Editing a nanobody against a DUF2171 domain-containing protein

The target is a DUF2171 domain-containing protein from Burkholderiaceae, possibly a single domain of it.

Target sequence: MNCKPGDLAITTTRGRSIDVATPGILGRVVEVVRAASSHEVFVSTAGARFQFTGTSPAWVVKSRDLLPWKSGAGPNAGQVHFFHERPVQDAVLLPLGGVPVHDEQHDEVPA

Starting nanobody, numbered sequentially along the chain: EVQLVESGGGLVQAGGSLRLSCVASGINIKNHVLAWYRQPPGNERDWVATIYRRVTVYADSVKGRFTVSRDNAKNTLYLQMNSLEPEDTATYYCWDYHGIIWGQGTLVTVSS

Predicted complex (target, then binder):
């Protein structure tokens, strides 16, 4: 596993041969929330219900931007919907390190 | 007021190089996640590169040709573009994840 809950990460293949089905999902900055559960259902901003069916390790991620997700199956197959949270394979997440939320002026270095 | 201002765009022949700048004001970029995006004419905005502290990440289409960097003292983000191709023609935008803010863009035109 590349990530842990609380990580800020970016979606990238880093030149590896990893298929990602959703146009526009790469280059997204996300916060890793928790491990994704098999068969977990996510609801888009438009109310569409997508089910996570992946067998590879994955995380539920969120972002300040909406995240695209293209369904591979079911009544929404081939459609791209937008989500506040969605699952993303661990293999396409690169941790950026640290907690990004509270605009800290200094990296650390105690007085 | 937070602003990002891109500059350095222009017309360049294929195989050439160009360096873009993005000057930030109203924020300190040191601990921000910053990125370059580009929008080719008539197309959607594409991710180019992201930088956070010492970590740099590139879209596959520009890896090895483009280098993102920053100068914290000048509060400026840079994009060095080498071996330019006509497909690199686009308006280039810098972006700050924390403020969800874009610059106005700088046009890069690569002629064959």
């Amino acid at each position: 596993m590349n990530c842990k809950p609380g990580d800020l990460a970016i979606t990238t293949t880093r030149g590896r041969s990893i298929d990602v089905a959703t146009p526009g999902i790469l280059g997204r900055v996300v916060e890793v929330v928790r491990a994704a559960s098999s068969h977990e259902v996510f609801v888009s901003t438009a109310g569409a219900r997508f089910q996570f069916t992946g067998t590879s390790p994955a995380w539920v991620v969120k972002s300040r931007d909406l995240l695209p997700w293209k369904s591979g199956a079911g009544p929404n197959a081939g459609q791209v919907h937008f989500f506040h949270e969605r699952p993303v394979q661990d293999a396409v997440l690169l941790p950026l390190g640290g907690v990004p939320v509270h605009d800290e002026q200094h990296d650390e270095v105690p007085a | 007021e937070v602003q990002l201002v891109e500059s350095g765009g222009g017309l360049v022949q294929a195989g050439g190089s160009l360096r873009l700048s993005c000057v930030a004001s109203g924020i300190n970029i040191k601990n921000h996640v910053l990125a370059w995006y580009r929008q080719p004419p008539g197309n959607e905005r594409d991710w180019v590169a992201t930088i956070y502290r010492r970590v740099t990440v590139y879209a596959d289409s520009v890896k090895g040709r483009f280098t993102v960097s920053r100068d914290n003292a000048k509060n400026t983000l840079y994009l060095q573009m080498n071996s330019l191709e006509p497909e690199d023609t686009a308006t280039y935008y810098c972006w700050d994840y924390h403020g969800i803010i874009w610059g106005q863009g700088t046009l890069v035109t690569v002629s064959s």

All structures and outcomes here come from computation, not from an assay.

1. The first reference, or best design so far, is the starting nanobody, whose CDR2 residue Thr50 packs against target Ile10. Does the Thr50Asp candidate bind better or worse than this reference? Prediction: Far worse; binding drops, and the edit is discarded. No reliable pose emerges. A carboxylate is costly to remove from water, and a hydrocarbon neighbour such as Ile10 probably offers it nothing in return.

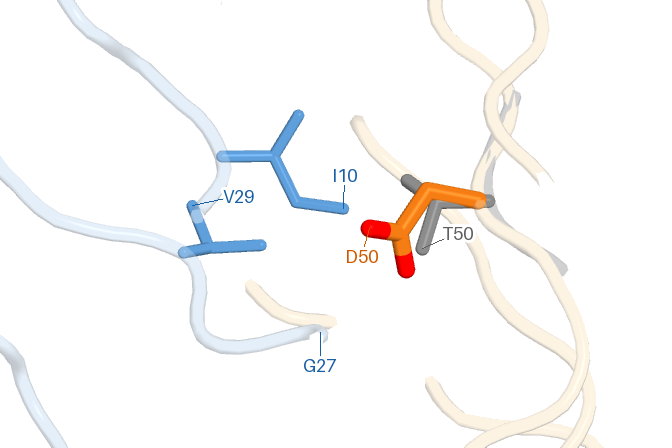
Thr50Asp overlaid on the reference pose near target Ile10, Gly27 and Val29, with the old side chain gray, the new one orange and target residues blue. In every panel, a dashed line is a polar contact in that particular model; the text goes by what most predictions agree on, which may be fewer bonds.

2. In CDR2, binder Thr50 meets target Ile10, while binder Val57 lies against target Ile10 and Thr12. Would you expect Thr50Tyr/Val57Trp to destabilise the complex? Prediction: Yes, it is likely destabilised severely, so the reference stands. The candidate has no dependable placement on the target. Two large rings may crowd a patch that accommodates compact side chains, though neither edit can be blamed individually.

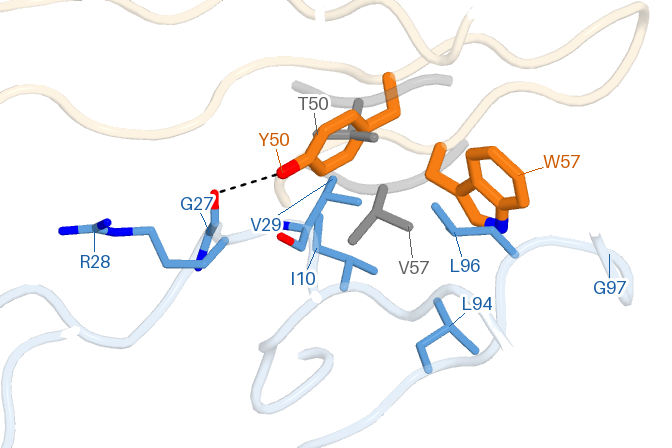
Thr50Tyr/Val57Trp with nearby target residues, including Ile10, Val29, Leu94 and Leu96.

3. Binder Val57 spans Ile10, on a target strand, and Thr12, in the following loop. How does Val57Pro look for binding? Prediction: Very poor; binding deteriorates sharply, and Val57 stays. The binder shifts, with Pro57 touching Ile10 but no longer Thr12. Proline is nonpolar too, but it restricts the backbone and lacks an amide hydrogen, which may distort this end of CDR2.

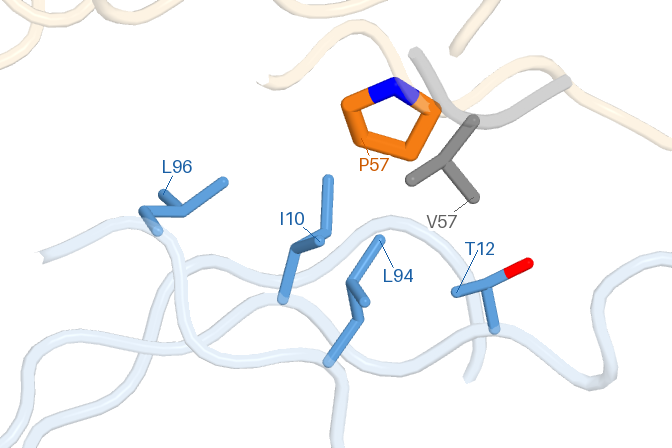
Val57Pro beside target Ile10, Thr12, Leu94 and Leu96.

4. In CDR1, binder Val33 rests against target Val29 and Leu96. What is the net effect on binding when the reference gains Val33Ser? Prediction: A large net loss, and the edit is dropped. The modelled pose is too uncertain to show contacts. Serine replaces valine's methyl groups with a small polar tip, probably a poor match for two hydrophobic neighbours.

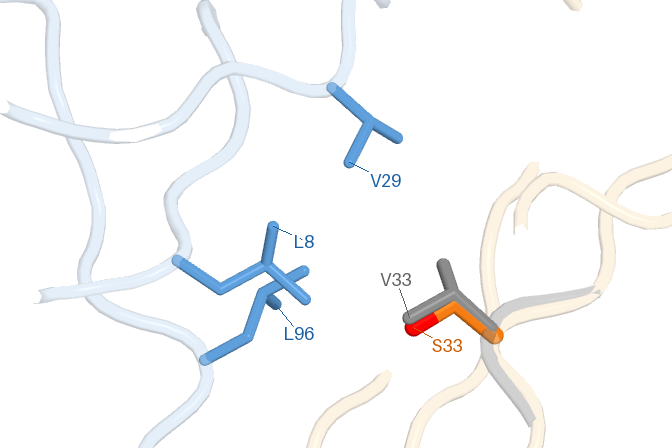
Val33Ser overlaid on the reference pose near target Leu8, Val29 and Leu96.

5. In CDR3, binder Tyr97 packs against target Val29 and Arg64, and the backbone of binder His98 hydrogen-bonds to Arg64. Would a Tyr97Trp/His98Asn candidate bind better or worse than the reference? Prediction: Better; binding improves, and this becomes the reference. In a shifted pose, Trp97 keeps both packing partners, reaches target Leu8 and adds a backbone hydrogen bond to Arg64. Asn98 retains the bond that histidine made. The larger ring plausibly covers more hydrophobic surface, but the two edits share the credit.

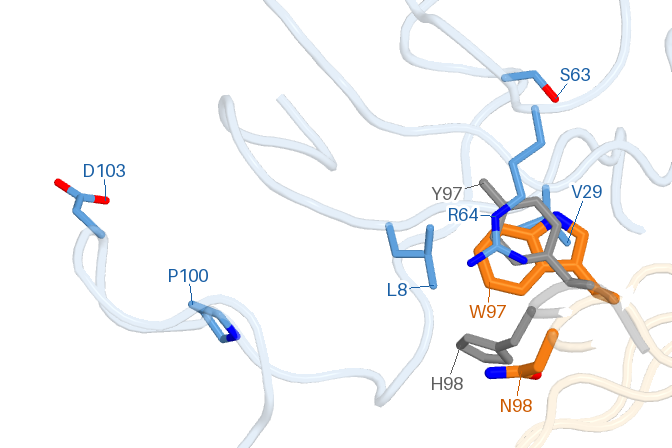
Tyr97Trp/His98Asn with target residues including Leu8, Val29, Ser63 and Arg64.

6. In the new reference, binder Val33 only grazes target Val29 and Leu96. Is Val33Thr likely to destabilise the complex? Prediction: Yes, greatly, and valine is retained. No trustworthy pose is found. Threonine has nearly the shape of valine, so together with the serine result this suggests that a hydroxyl is unwelcome here, even when direct contact with the target is light.

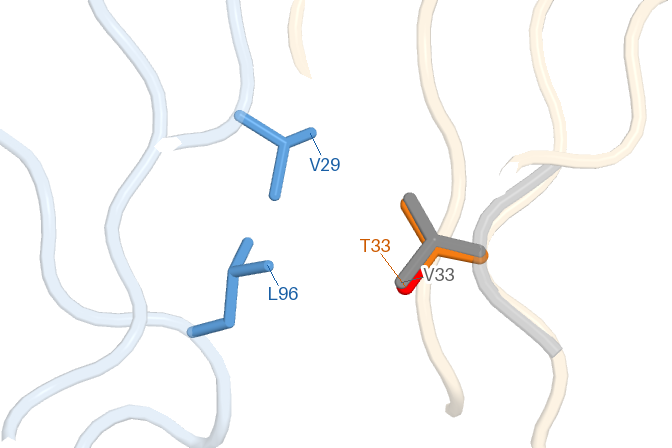
Val33Thr overlaid on the reference pose beside target Val29 and Leu96.

7. In CDR2, binder Tyr52 leans on target Leu96, whereas binder Arg53 has no lasting contact with the target. How does binding look with Tyr52Trp/Arg53Asn? Prediction: Poor; it deteriorates greatly, and neither edit is kept. Trp52 touches Leu96 and Gly97, and Asn53 stays clear of the target. However, the binder moves, losing the hydrogen bonds from its Asp60 to the target Gly15 backbone and from its Asn98 backbone to target Arg64. The extra local packing may come at the expense of the overall fit, though either edit could be responsible.

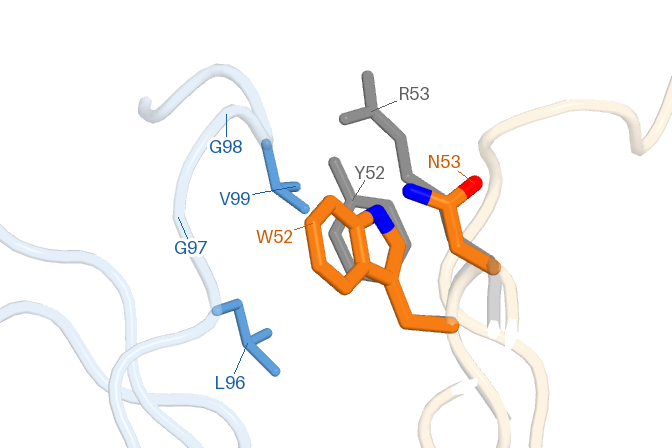
Tyr52Trp/Arg53Asn near target Leu96, Gly97, Gly98 and Val99, with the old binder overlaid on the new pose.

8. Binder Thr50 still sits against target Ile10, and the reference now carries Trp97 and Asn98. What net effect does Thr50Asp have in this setting? Prediction: A large net loss in binding, leaving the reference unchanged. Once again the pose is unreliable. The same result in two backgrounds supports the inference that a negative charge fits badly beside Ile10.

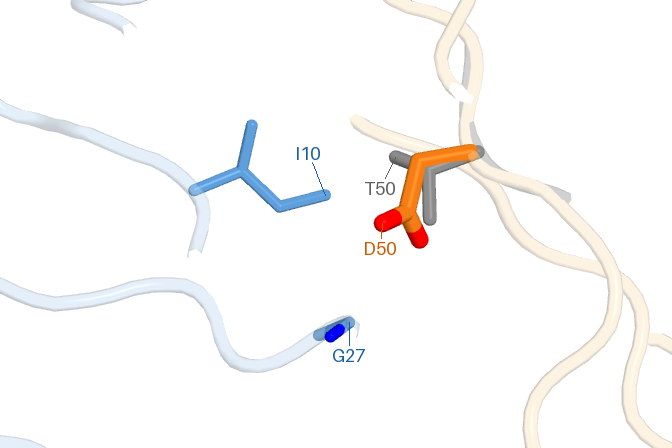
Thr50Asp overlaid on the reference pose near target Ile10 and Gly27.

9. Binder Ile100, in CDR3, packs against target Arg64. If you ordered the Ile100Asn candidate, should you expect better or worse binding than the reference? Prediction: Worse; binding drops, and the edit is set aside. Asn100 still touches Arg64, but the pose changes and binder Asp60 loses its hydrogen bond to the target Gly15 backbone. Asparagine may offer too little hydrocarbon surface to lie well along the arginine side chain.

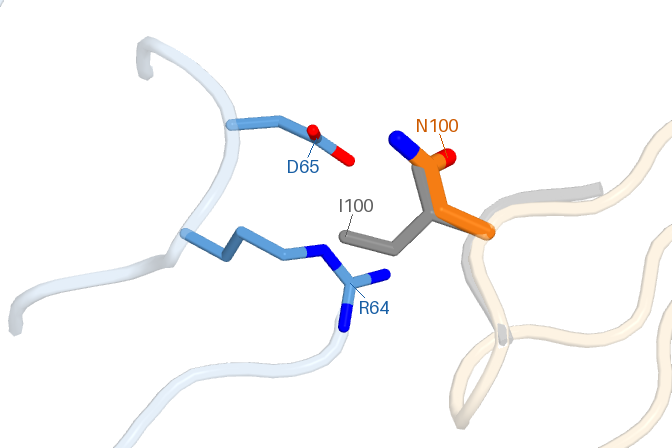
Ile100Asn near target Arg64 and Asp65, with the old binder overlaid on the new pose.

10. The ring of binder Tyr52 covers target Leu96. Would you expect Tyr52Gly to destabilise the complex? Prediction: Yes, it is likely much less stable, so Tyr52 remains. Gly52 makes no consistent target contact. As the binder repositions, its Val33 packs against Leu96, but its Asn98 backbone loses the bond to target Arg64. Removing the ring probably sacrifices useful packing and may also loosen CDR2.

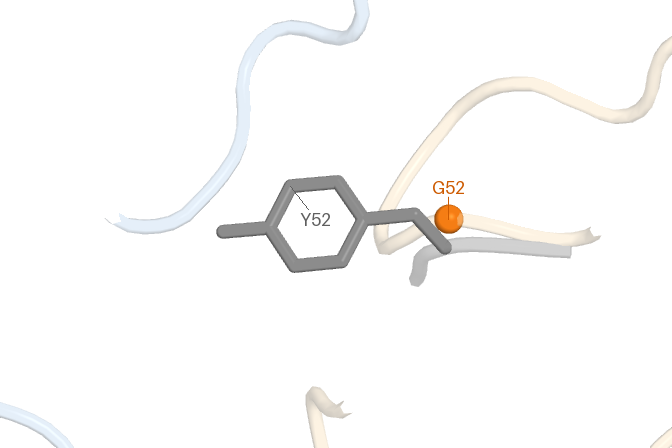
Tyr52Gly, with the old binder overlaid on the new pose and no target residue close enough to draw.

11. Binder Thr50 contacts target Ile10, and binder Asn98 bonds through its backbone to target Arg64. How does Thr50Ala/Asn98Ile look for binding? Prediction: Very poor; binding falls steeply, and both edits are discarded. Ile98 preserves the backbone bond, but Ala50 loses Ile10 and the interface rearranges. Binder Val57 leaves target Ile10 and Thr12 for Leu96, and binder Asp60 releases target Thr13. Binder Val33 gains packing on target Val29, and binder Tyr37 bonds to the target Gly27 backbone. Alanine may be too small to hold the original arrangement, although Ile98 could also contribute.

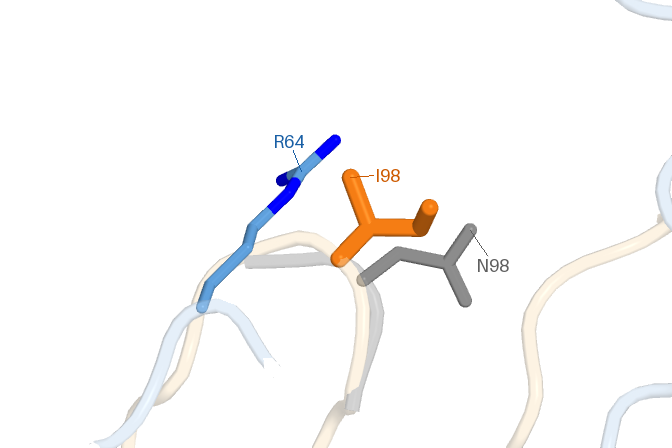
The Asn98Ile edit beside target Arg64, with the old binder overlaid on the new pose.

12. Binder Val55, in CDR2, makes only glancing contact with target Leu94. What is the net effect of Val55Gln on binding? Prediction: A net gain, making this candidate the reference. Gln55 packs against target Leu96 and hydrogen-bonds to the backbone of target Pro95 and Gly97. The adjusted pose brings binder Val33 onto Leu96 and binder Tyr52 onto Gly97, while binder Asn98 loses its backbone bond to target Arg64. Glutamine probably suits this exposed backbone because it has the length to reach it and an amide that can both donate and accept hydrogen bonds.

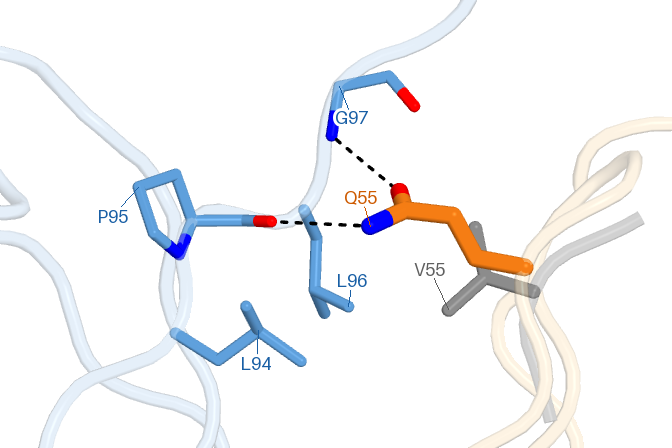
Val55Gln alongside target Leu94, Pro95, Leu96 and Gly97.

13. Binder Gln55 now bonds to the backbone of target Pro95 and Gly97 and packs against Leu96. Does Gln55Lys bind better or worse than the reference? Prediction: Worse; binding weakens, and glutamine stays. Lys55 keeps the Pro95 bond and Leu96 packing but misses the Gly97 bond. With the pose shifted, binder Tyr52 also leaves Gly97, although binder Asn98 regains its bond to target Arg64. Lysine's amino group can only donate hydrogen bonds, which may explain why it cannot replace the amide.

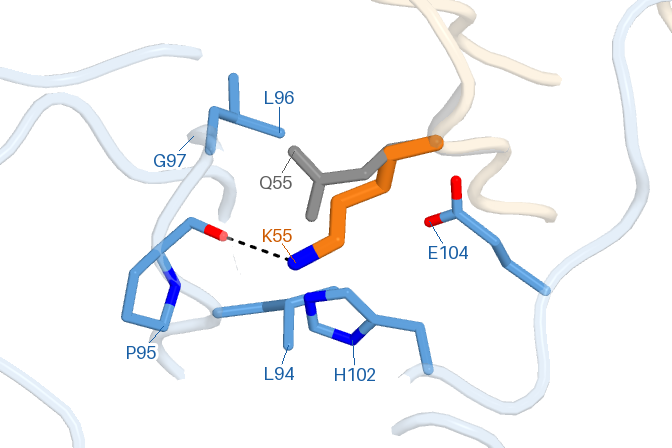
Gln55Lys near target residues including Pro95, Leu96, Gly97 and Glu104, with the old binder overlaid on the new pose.

14. Binder Asn98 now just brushes target Arg64. Would Asn98Leu be expected to destabilise the complex? Prediction: Yes, it is likely destabilised, and Asn98 is kept. Leu98 makes a backbone hydrogen bond to Arg64, so the contacts do not explain the decline. Asparagine might support the CDR3 turn better than a hydrophobic residue does.

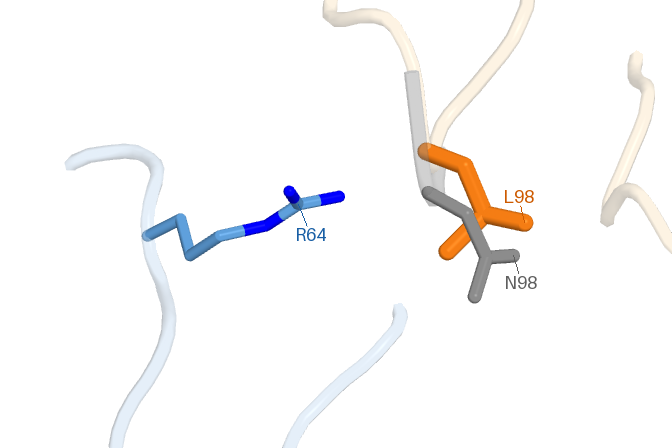
Asn98Leu beside target Arg64.

15. In the current reference, binder Val33 packs against target Leu96. How does Val33Tyr look for binding? Prediction: Poor; binding deteriorates markedly, and the reference holds. Tyr33 touches target Leu8 as well as Leu96, but the binder is displaced. The ring may be too bulky for this site. With the serine and threonine results, this points to a need for a side chain that is both small and nonpolar.

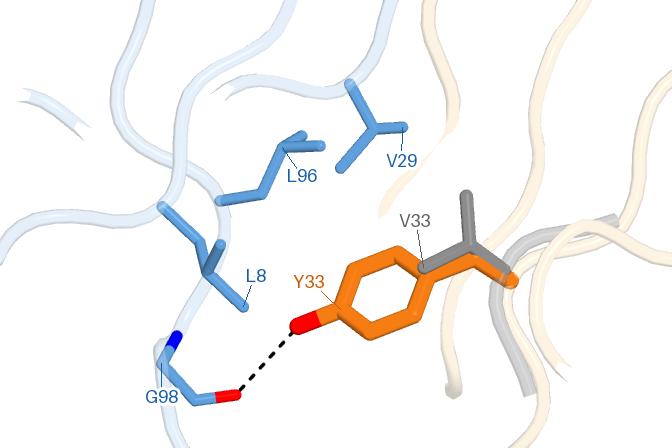
Val33Tyr among target Leu8, Val29, Leu96 and Gly98.

16. Binder Ile100 still lies against target Arg64. What is the net effect on binding of Ile100Arg? Prediction: A net gain, and the edit is carried forward. Arg100 packs against target Arg64 and Asp65 and forms a salt bridge with Asp65. This apparently outweighs the nearby positive charge of Arg64, the loss of binder Trp97's packing and backbone bond to Arg64, and the loss of binder Val33's contact with target Leu96. Unlike asparagine, arginine combines a long stem for packing with a charge that complements aspartate.

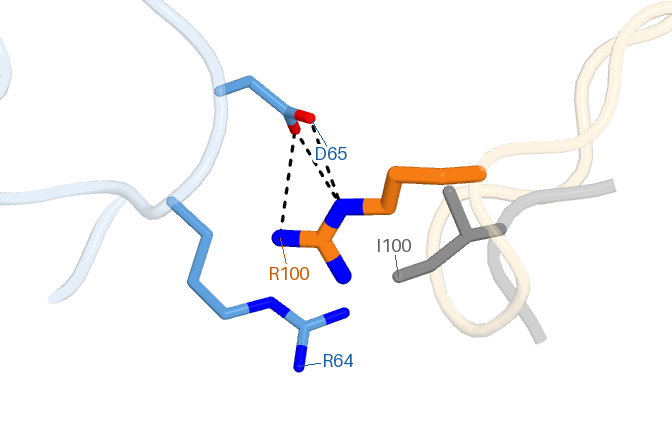
Ile100Arg beside target Arg64 and Asp65.

The best design overall carries Val55Gln/Tyr97Trp/His98Asn/Ile100Arg. It has a confidently modelled interface and is predicted to bind far better than the starting nanobody.

Final sequence: EVQLVESGGGLVQAGGSLRLSCVASGINIKNHVLAWYRQPPGNERDWVATIYRRQTVYADSVKGRFTVSRDNAKNTLYLQMNSLEPEDTATYYCWDWNGRIWGQGTLVTVSS

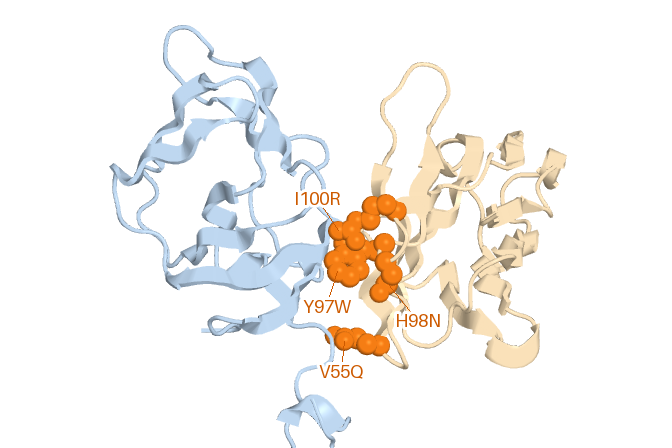
The whole final complex, with the target pale blue, the binder pale orange and the side chains that differ from the start as orange spheres.

The predictions favor a close fit over the target's hydrophobic surface, with polar contacts around it. Binder Trp47, Thr50 and Val57 surround target Ile10, where compact, uncharged side chains appear to suit positions 50 and 57. Binder Tyr52 covers target Leu96 and Gly97, while binder Trp97, introduced together with Asn98, covers target Leu8 and Val29 and hydrogen-bonds to Asp65. Binder position 33 favors small, nonpolar valine despite its light contact.

The favored polar groups on the binder are an amide at 55 for the target Pro95 and Gly97 backbone, and a long, positive side chain at 100 for target Asp65. Binder Asp60 bonds to target Thr13 and the Gly15 backbone, though it, like Trp47, is never edited.

In the binder, the predictions argue against serine, threonine or tyrosine at 33, aspartate at 50, glycine at 52, lysine at 55, proline at 57, leucine at 98 and asparagine at 100. They also disfavor enlarging 50 and 57 together, and pairing Thr50Ala with Asn98Ile or Tyr52Trp with Arg53Asn. An added contact is no guarantee of better predicted binding, since the rest of the interface may move to accommodate it.